Designing a nanobody against ribosomal protein S10

The target is ribosomal protein S10, a component of the small ribosomal subunit, from an unclassified Nitzschia. The sequence used may be just one domain of it.

Target sequence: MEEIIVNRVRVRIESYNHRSLNFAQKYIINTLKISSKILFINLISLPMTKKIYCVLRSPHVDKDSREHFEIRTHKRILDIYYNSKFNIVNFFDFINLNLSPEIFFRVIAI

The binder is a nanobody of 113 residues, with this starting sequence: QVQLQESGGGLVQPGGSLRLSCAASGTSYKLIEAGWYRQAPGKERELVASITYRGTANYAESVEGRFTISRDNVKNTLYLQMNSLKPEDTAMYYCRDEFTESWGQGTQVTVSS

Co-folded model of the target and the binder:
């Protein structure tokens, strides 16, 4: 039997910008699919996190002058299954250098 | 699909030098991992040198110290500087995009004594 060793890596991408995250996700997946050494890719969307900030608009008599700002963090996980001959480290170097700075890219062991 | 075009081959005397070029074309595709291979008549194609995106190079033992692989990521071009050429370096030289597994058409290098 032919010896085929399947490796798995988990990648986490996050962004404050939902559109940029969608573009990065598609870019990563489409680039990976060009290679025959990629067996499959599993996408997992994580719950968005919100942080809400409360600031006073001006020194007024009541609390009705308060404003709320929110920052949303969008999150995705990609599980990449690949042939052991695929140079995954080189691919991550390529991605890190070519992704928008709005994208937080991390490799999670296992 | 990426298209690869080699150039720079030719006839050279032993001890001479040549510089091969491989231009990769495709609208926004960049070479991720690439290498130079060669095939002498009656032999199988063999790896000569490879290079990663960040520029880490590997060489076949037979060419180490004489050949230098490099890349220009702005021009999307791969180079092979061949110095101290020997008759045994005579072959058809091909560039390969290791990521897409695409081959160029090849350029002939002949080292004639």
């Amino acid at each position: 039997m032919e010896e085929i060793i399947v490796n798995r890596v988990r990648v986490r991408i996050e962004s404050y910008n939902h559109r940029s995250l969608n573009f990065a996700q598609k870019y990563i997946i489409n680039t990976l699919k060009i290679s025959s050494k990629i067996l499959f890719i599993n996408l997992i969307s994580l719950p968005m996190t919100k942080k809400i900030y409360c600031v006073l608009r001006s020194p007024h008599v009541d609390k009705d002058s308060r404003e709320h700002f929110e920052i949303r963090t969008h999150k995705r996980i990609l599980d990449i299954y690949y042939n052991s001959k695929f140079n995954i480290v080189n691919f991550f170097d390529f991605i890190n250098l070519n992704l928008s700075p709005e994208i937080f890219f991390r490799v999670i062991a296992i | 699909q990426v298209q690869l075009q080699e150039s720079g081959g030719g006839l050279v005397q032993p001890g001479g030098s040549l510089r091969l070029s491989c231009a990769a074309s495709g609208t926004s595709y960049k070479l991720i991992e690439a290498g130079w291979y060669r095939q002498a008549p009656g032999k199988e194609r063999e790896l000569v040198a490879s290079i990663t995106y960040r520029g880490t190079a590997n060489y076949a033992e037979s060419v180490e110290g004489r050949f230098t692989i490099s890349r220009d990521n702005v021009k999307n071009t791969l180079y092979l500087q061949m110095n101290s050429l020997k008759p045994e370096d005579t072959a058809m030289y091909y560039c390969r995009d290791e990521f897409t597994e695409s081959w160029g058409q090849g350029t002939q290098v002949t080292v004639s004594s």

Numbering runs sequentially along each chain and follows no antibody scheme. The target's site combines helical residues, including Thr31, Ile34, Asn90, Phe91, Asp93, Phe94, Leu97 and Asn98, with loop residues Ser35, Ser36, Lys37, Phe86 and Asn87. The nanobody meets it with three binding loops, CDR1, CDR2 and CDR3.

All structures and binding effects here are computed, not measured. Each round makes replacements in the nanobody and is compared with the baseline, the best design so far.

In round 1, how does Phe99→Tyr alter the interaction with the target?

Result: The predicted interaction is enhanced, and Tyr99 enters the baseline. In CDR3, Phe99 packs against target Thr31, Ile34, Ser35, Phe86 and Phe91. Tyrosine keeps these contacts and adds a hydrogen bond to the backbone of target Thr31. Its hydroxyl probably helps by anchoring a ring that already fits, although binder Arg54 loses touch with target Leu97.

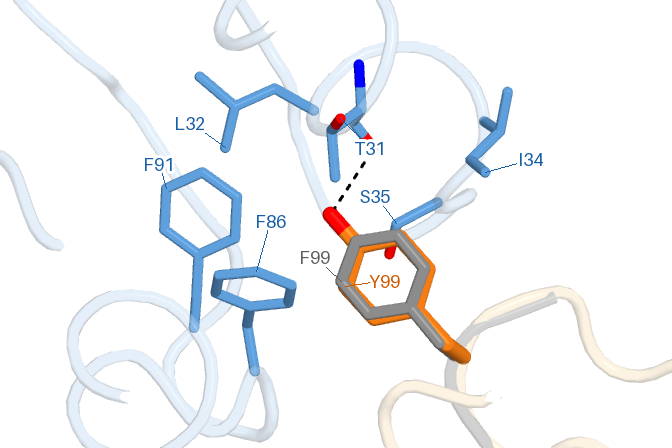
Phe99→Tyr beside target Thr31, Phe86 and Phe91, with the old side chain gray, the new one orange and target residues blue. Here and below, any dashes link polar atoms that lie close in one sampled model; a bond that most other predictions lack is treated as absent in the text.

In round 2, should I expect Leu31→Arg, Ala34→Pro and Tyr99→Phe to leave binding intact, or change it?

Result: Expect a change for the worse, so the baseline stays. Binder positions 31 and 34, in CDR1, have no steady target contact before or after. Phe99 keeps the packing but gives up the hydrogen bond to target Thr31, a plausible cost. A new salt bridge between binder Glu98 and target Lys37 apparently cannot compensate.

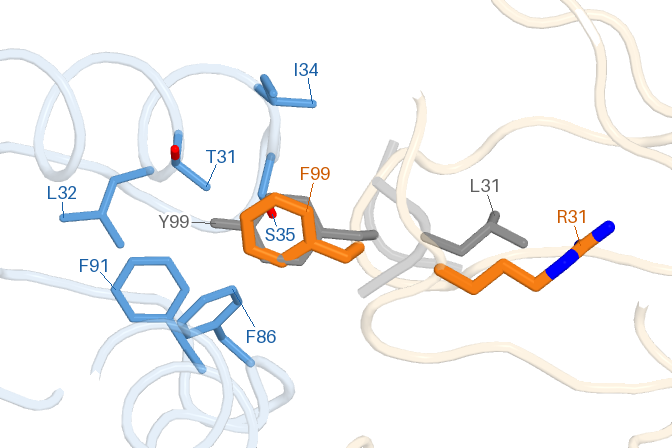
Tyr99→Phe and Leu31→Arg, with target Thr31, Ile34 and Phe91.

In round 3, should I expect Thr52→Ser, Tyr99→Trp and Thr100→Leu to boost binding?

Result: No, expect a steep decline. The variant has no reliable bound arrangement, so its contacts are unknown. In the baseline, Thr52 in CDR2 only grazes target Asn87 and Asn90, and Thr100 in CDR3 rests on target Ile34. Tryptophan may be too bulky for the space Tyr99 fills, but its effect cannot be separated from the others.

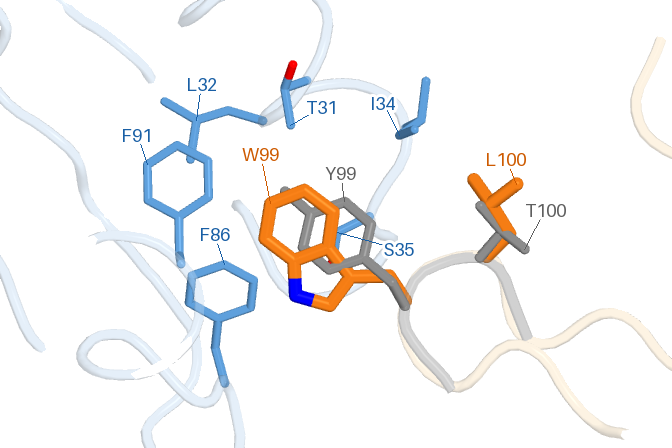
Tyr99→Trp and Thr100→Leu overlaid on the earlier pose, near target Thr31, Ile34 and Phe86.

In round 4, do Lys30→Tyr, Arg54→Asn and Tyr99→Ser affect how the nanobody binds?

Result: They seem to: predicted binding weakens sharply, and no convincing complex emerges. Lys30 in CDR1 normally lies against target Phe94 and hydrogen-bonds to target Asn98, while Arg54 in CDR2 forms a salt bridge with target Asp93. Neutral asparagine cannot supply that charge, and serine lacks the ring at position 99, so all three loops may lose support.

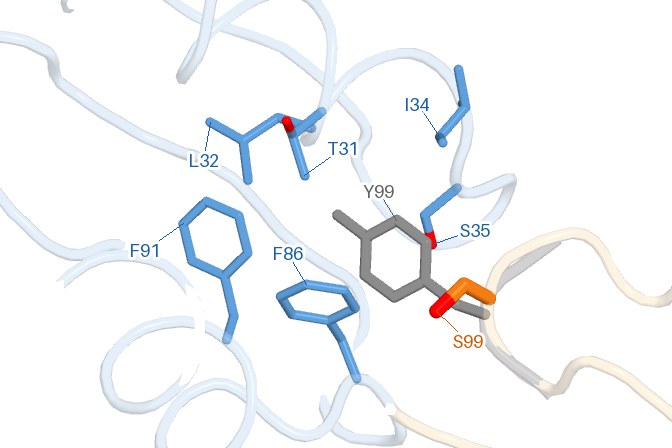
Tyr99→Ser overlaid on the earlier pose, among target Thr31, Phe86 and Phe91.

In round 5, how do Ile32→Tyr, Thr52→Leu and Glu101→Thr alter the interaction?

Result: The predicted interaction is greatly diminished, with no dependable placement. Ile32 in CDR1 packs against target Phe94 and shares a backbone hydrogen bond with target Asn90. Larger side chains at 32 and 52 could crowd that area. Threonine may also be too short to keep the hydrogen bond from Glu101 in CDR3 to target Ser36.

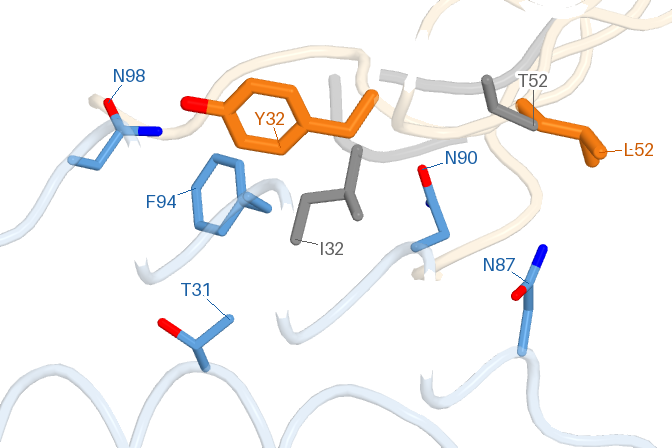
Ile32→Tyr and Thr52→Leu overlaid on the earlier pose, near target Asn87, Asn90 and Phe94.

In round 6, should I expect Lys30→Glu, Ile32→Leu and Tyr99→Phe to preserve binding, or change it?

Result: Expect it to become much worse. The bound position is uncertain. Glutamate reverses the charge at position 30 and leucine shifts the branching at 32, both beside target Phe94. Phe99 still allows a defined complex in round 2, which suggests that the CDR1 replacements contribute here.

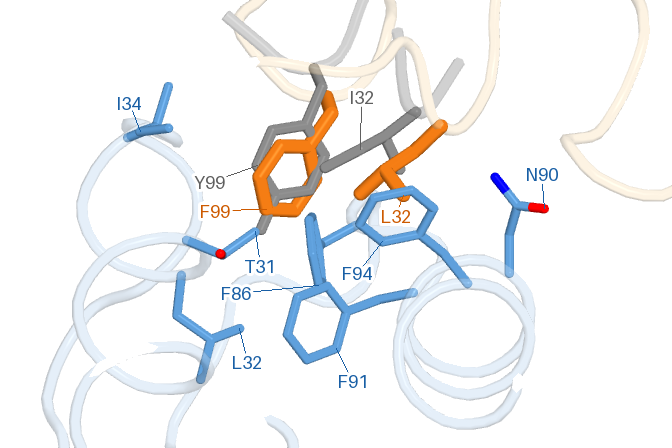
Tyr99→Phe and Ile32→Leu, with target Thr31, Asn90, Phe91 and Phe94.

In round 7, are Ile32→Val, Tyr99→Asp and Glu101→Asp likely to boost binding?

Result: No, a large decline is predicted, without a trustworthy structure. Valine and Asp101 each shorten a side chain that touches the target, at its Phe94 and Ser36 respectively. Asp99 is the more drastic change, since it would put a charge, costly to bury, where a ring meets target Phe86 and Phe91.

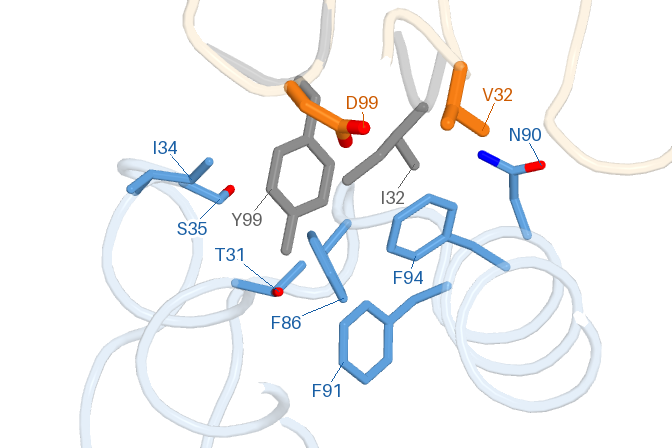
Tyr99→Asp and Ile32→Val overlaid on the earlier pose, near target Phe86, Phe91 and Phe94.

In round 8, does Thr56→Arg affect binding?

Result: It seems to: predicted binding weakens greatly, and the nanobody cannot be placed with confidence. Thr56 in CDR2 makes no steady target contact, so the contacts do not explain this. An indirect effect of the long, charged arginine on the loop is possible.

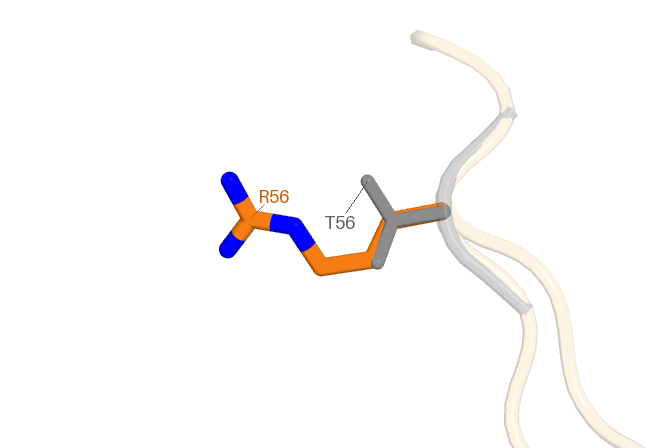
Thr56→Arg overlaid on the earlier pose, with no target residue close enough to draw.

In round 9, what do Tyr53→Met, Tyr99→Ser and Glu101→Tyr do to the interaction?

Result: The predicted interaction is much diminished, and its geometry is unresolved. Tyr53 in CDR2 packs against target Phe94 and Leu97, hydrogen-bonds to target Asn98 and shares a backbone hydrogen bond with target Asn90. Methionine has neither its ring nor its hydroxyl. Removing both tyrosines probably costs considerable packing, while the replacement at 101 may disturb the link to target Ser36.

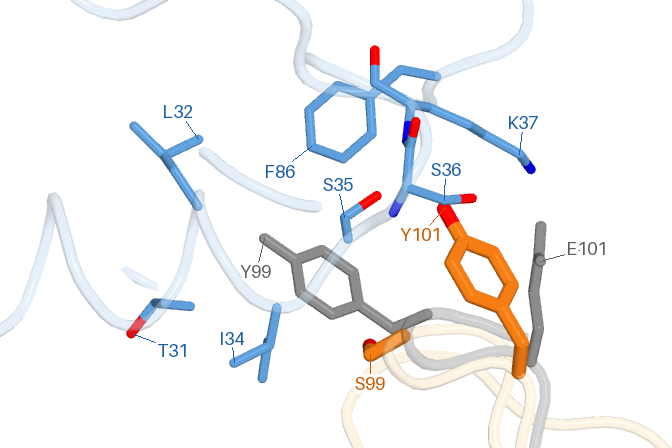
Tyr99→Ser and Glu101→Tyr overlaid on the earlier pose, near target Ser36, Lys37 and Phe86.

In round 10, should I expect Lys30→Ile, Ile32→His and Arg54→His to leave binding as it is?

Result: No, expect a large change for the worse. No clear binding arrangement is found. Isoleucine cannot reproduce Lys30's hydrogen bond to target Asn98, and His32 brings a polar ring toward target Phe94. His54, shorter than arginine and usually neutral, is probably a poor partner for target Asp93.

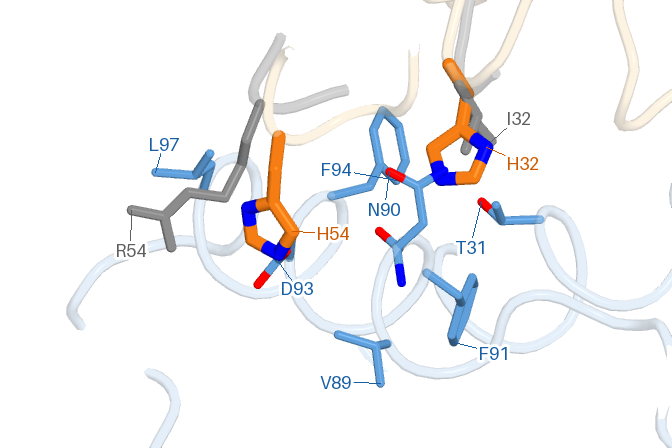
Arg54→His and Ile32→His overlaid on the earlier pose, near target Asn90, Asp93 and Phe94.

In round 11, should I expect a boost from Lys30→Gly, Ile32→Val and Thr100→Phe?

Result: No, expect a marked decline, with the complex poorly defined. The first two replacements trim the side chains covering target Phe94, and glycine may also loosen CDR1. Phenylalanine adds a large ring where threonine meets target Ile34. Any of these could be responsible.

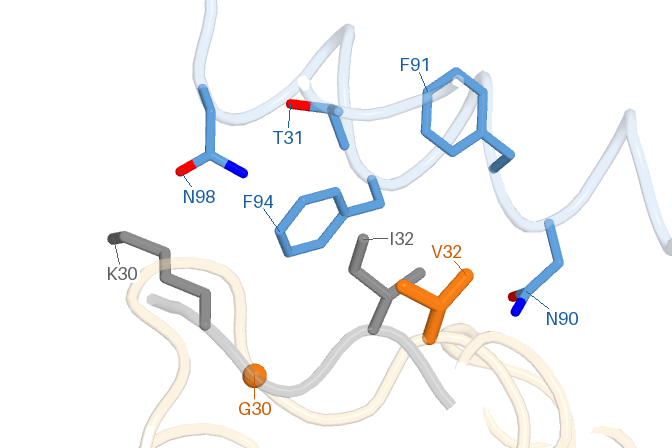
Ile32→Val and Lys30→Gly, with target Asn90, Phe94 and Asn98.

In round 12, does Asn58→Asp make a difference to binding?

Result: It appears to: predicted binding is far weaker, and no reliable structure is obtained. Asn58 in CDR2 has no steady contact with the target. Aspartate is almost the same shape but negatively charged, and the contacts offer no explanation for so large an effect.

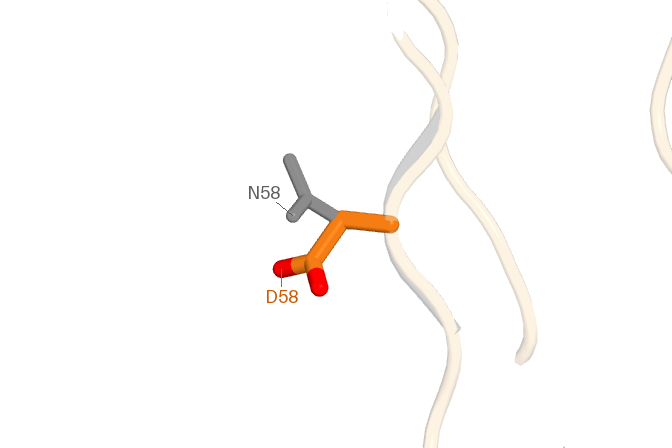
Asn58→Asp overlaid on the earlier pose, with no target residue near enough to show.

In round 13, how do Ser28→Ile, Tyr29→Asn and Thr100→Leu alter the interaction?

Result: The predicted interaction is greatly enhanced, and all three join Tyr99 in the baseline. Ser28 in CDR1 has no steady target contact, whereas Ile28 packs against target Ile34. Leu100 keeps threonine's contact with that same residue, using a larger, nonpolar side chain. Position 29 has no steady contact either way, and binder Lys30 loses its hydrogen bond to target Asn98.

Covering the hydrophobic target Ile34 from two loops is a plausible source of the gain, though no single replacement can take the credit. Leu100 also appears in round 3, so it does not guarantee an improvement.

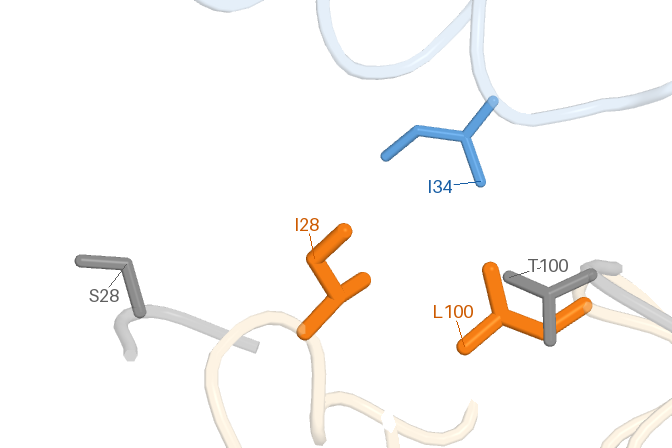
Thr100→Leu and Ser28→Ile beside target Ile34.

In round 14, should I expect Ile32→Phe, Thr52→Pro and Tyr53→Trp to leave binding intact, or change it?

Result: Expect it to change greatly for the worse. The nanobody's placement becomes doubtful. Ile32 and Tyr53 both meet target Asn90 and Phe94, so enlarging them together may overfill that area. Proline could also reshape CDR2 just before the backbone hydrogen bond at position 53.

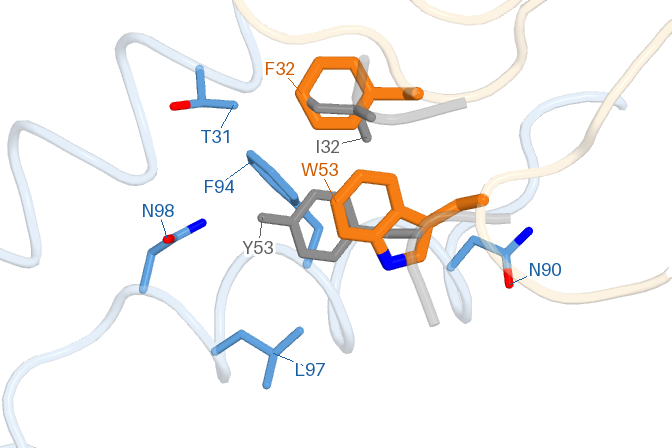
Tyr53→Trp and Ile32→Phe, with target Asn90, Phe94, Leu97 and Asn98.

In round 15, should I expect Ile28→Phe, Ile32→Val and Arg54→Phe to boost binding?

Result: No, expect a steep decline. Phe28 reaches target Thr31 and Phe94 as well as Ile34, and Val32 keeps isoleucine's contacts. Phe54 packs against target Asp93, Phe94 and Leu97. Binder Thr52 gains packing with target Asn90, while binder Glu98 and Tyr99 gain backbone hydrogen bonds with target Lys37 and Ser35, respectively.

However, the salt bridge to target Asp93 disappears, as does the hydrogen bond from binder Tyr53 to target Asn98. These losses may outweigh the broader contact, especially with a nonpolar ring now lying against an acidic side chain.

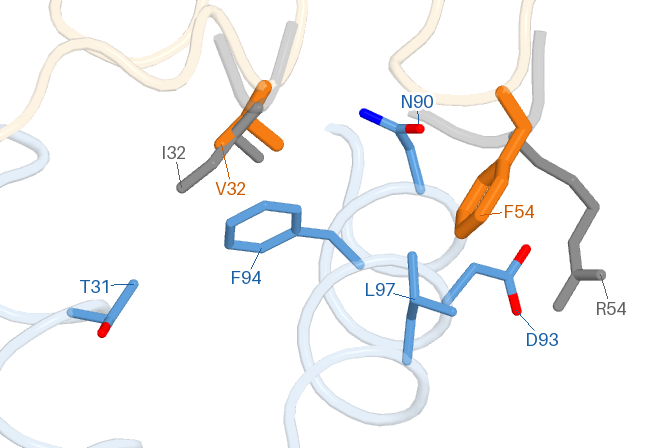
Arg54→Phe and Ile32→Val, with target Asn90, Asp93, Phe94 and Leu97.

In round 16, do Lys30→Leu, Ile32→Asn and Tyr53→Ile affect binding?

Result: They seem to: predicted binding falls a long way, leaving no credible arrangement. All three original side chains pack against target Phe94. Asparagine makes that surface more polar, while isoleucine at 53 lacks a ring and cannot hydrogen-bond to target Asn98 through its side chain. Together they probably spoil the fit.

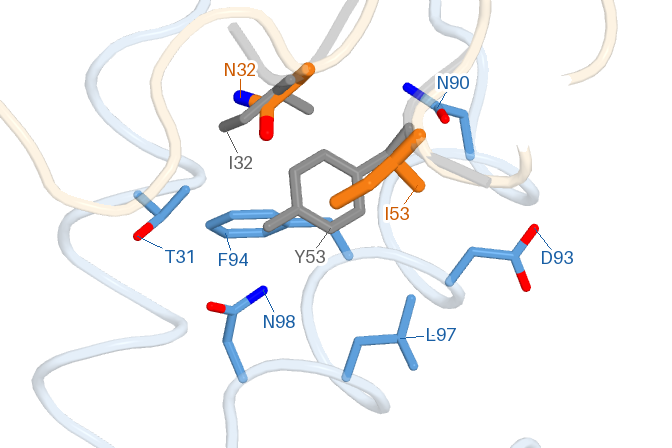
Tyr53→Ile and Ile32→Asn overlaid on the earlier pose, near target Phe94, Leu97 and Asn98.

In round 17, how do Ile32→Val, Glu33→Tyr and Tyr99→Val alter the interaction?

Result: The predicted interaction is strongly diminished, and new contacts cannot be assigned. Glu33 in CDR1 only brushes target Asn87 and Asn90. Val32 can keep its contacts, as round 15 shows, so suspicion falls more on the bulky Tyr33 or on Val99, which lacks both the ring and the hydroxyl that engage target Thr31.

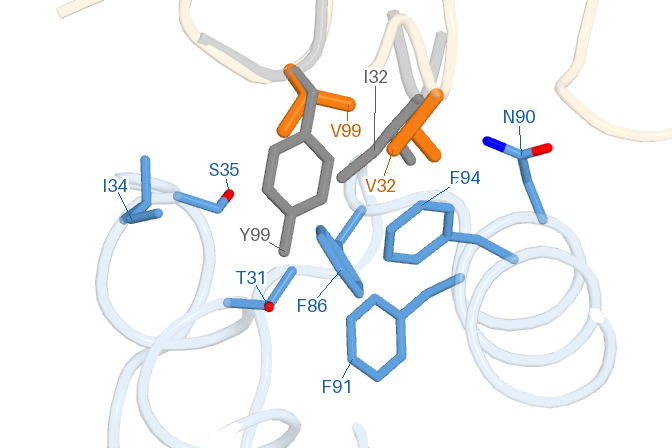
Tyr99→Val and Ile32→Val overlaid on the earlier pose, near target Thr31, Phe91 and Phe94.

In round 18, should I expect binding to stay intact with Tyr53→Phe, Leu100→Tyr and Glu101→Leu?

Result: No, expect it to be far worse, with no settled binding position. Phe53 and Leu101 lack the polar groups to hydrogen-bond with target Asn98 and Ser36, respectively. Tyrosine may also fit less well than leucine against target Ile34.

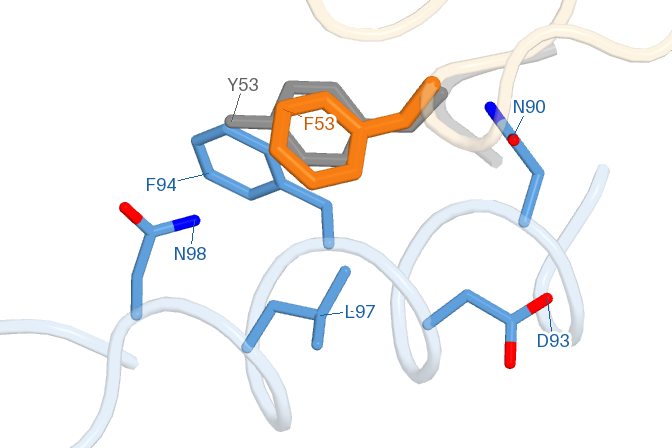
Tyr53→Phe, with target Phe94, Leu97 and Asn98.

In round 19, should I expect Tyr99→Phe to boost binding?

Result: No, expect a decline, so Tyr99 stays. Phenylalanine keeps the packing against target Thr31, Ser35, Phe86 and Phe91 but loses the hydrogen bond to the Thr31 backbone. Because only the hydroxyl is removed, this mirrors round 1 and supports that bond as the reason tyrosine is favored.

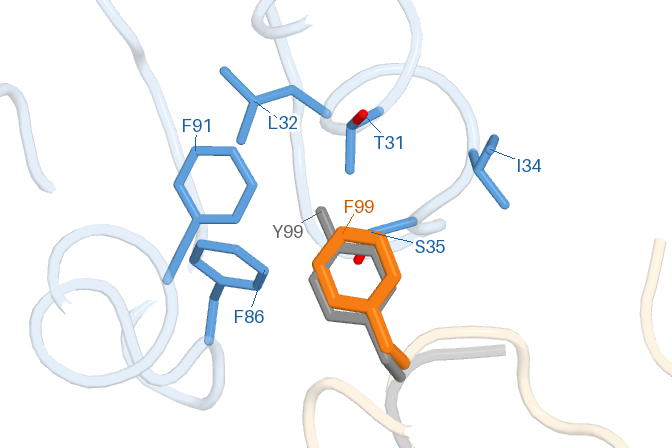
Tyr99→Phe among target Thr31, Ser35, Phe86 and Phe91.

The best design overall comes from round 13 and carries Ser28→Ile, Tyr29→Asn, Phe99→Tyr and Thr100→Leu. It is predicted to bind far better than the starting nanobody, though its modelled interface is only moderately certain.

Final sequence: QVQLQESGGGLVQPGGSLRLSCAASGTINKLIEAGWYRQAPGKERELVASITYRGTANYAESVEGRFTISRDNVKNTLYLQMNSLKPEDTAMYYCRDEYLESWGQGTQVTVSS

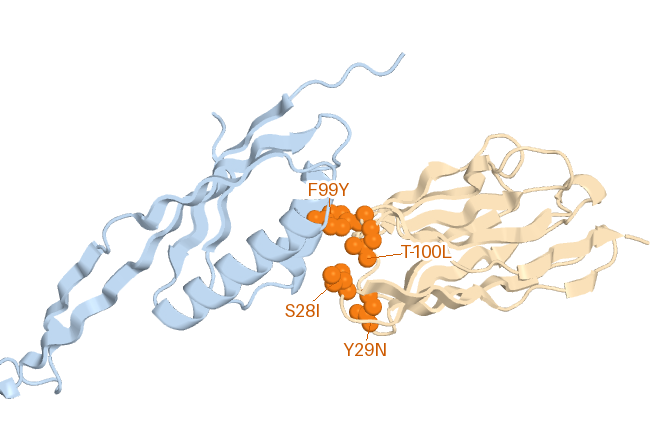
The final complex, with the target pale blue, the binder pale orange and side chains that differ from the start as orange spheres.

What does this target want from a binder? The predictions most clearly favor tyrosine at binder position 99, with its ring against target Phe86 and Phe91 and its hydroxyl bonded to the backbone of target Thr31. They also favor aliphatic side chains around target Ile34, supplied by Ile28 and Leu100, which arrive together with Asn29.

Elsewhere, the predictions favor keeping binder Lys30, Ile32 and Tyr53 against target Phe94, with backbone hydrogen bonds from the latter two to target Asn90 and the Tyr53 hydroxyl directed at target Asn98. They favor positively charged Arg54 opposite target Asp93, and polar Glu101 beside target Ser36. These positions are only ever changed in combination, so their individual importance is less certain.

The predictions disfavor stripping the ring or hydroxyl from binder position 99, and trading polar partners for extra hydrophobic contact. They also disfavor Arg56 and Asp58 in the binder, each harmful alone even though neither position has a steady target contact in the baseline.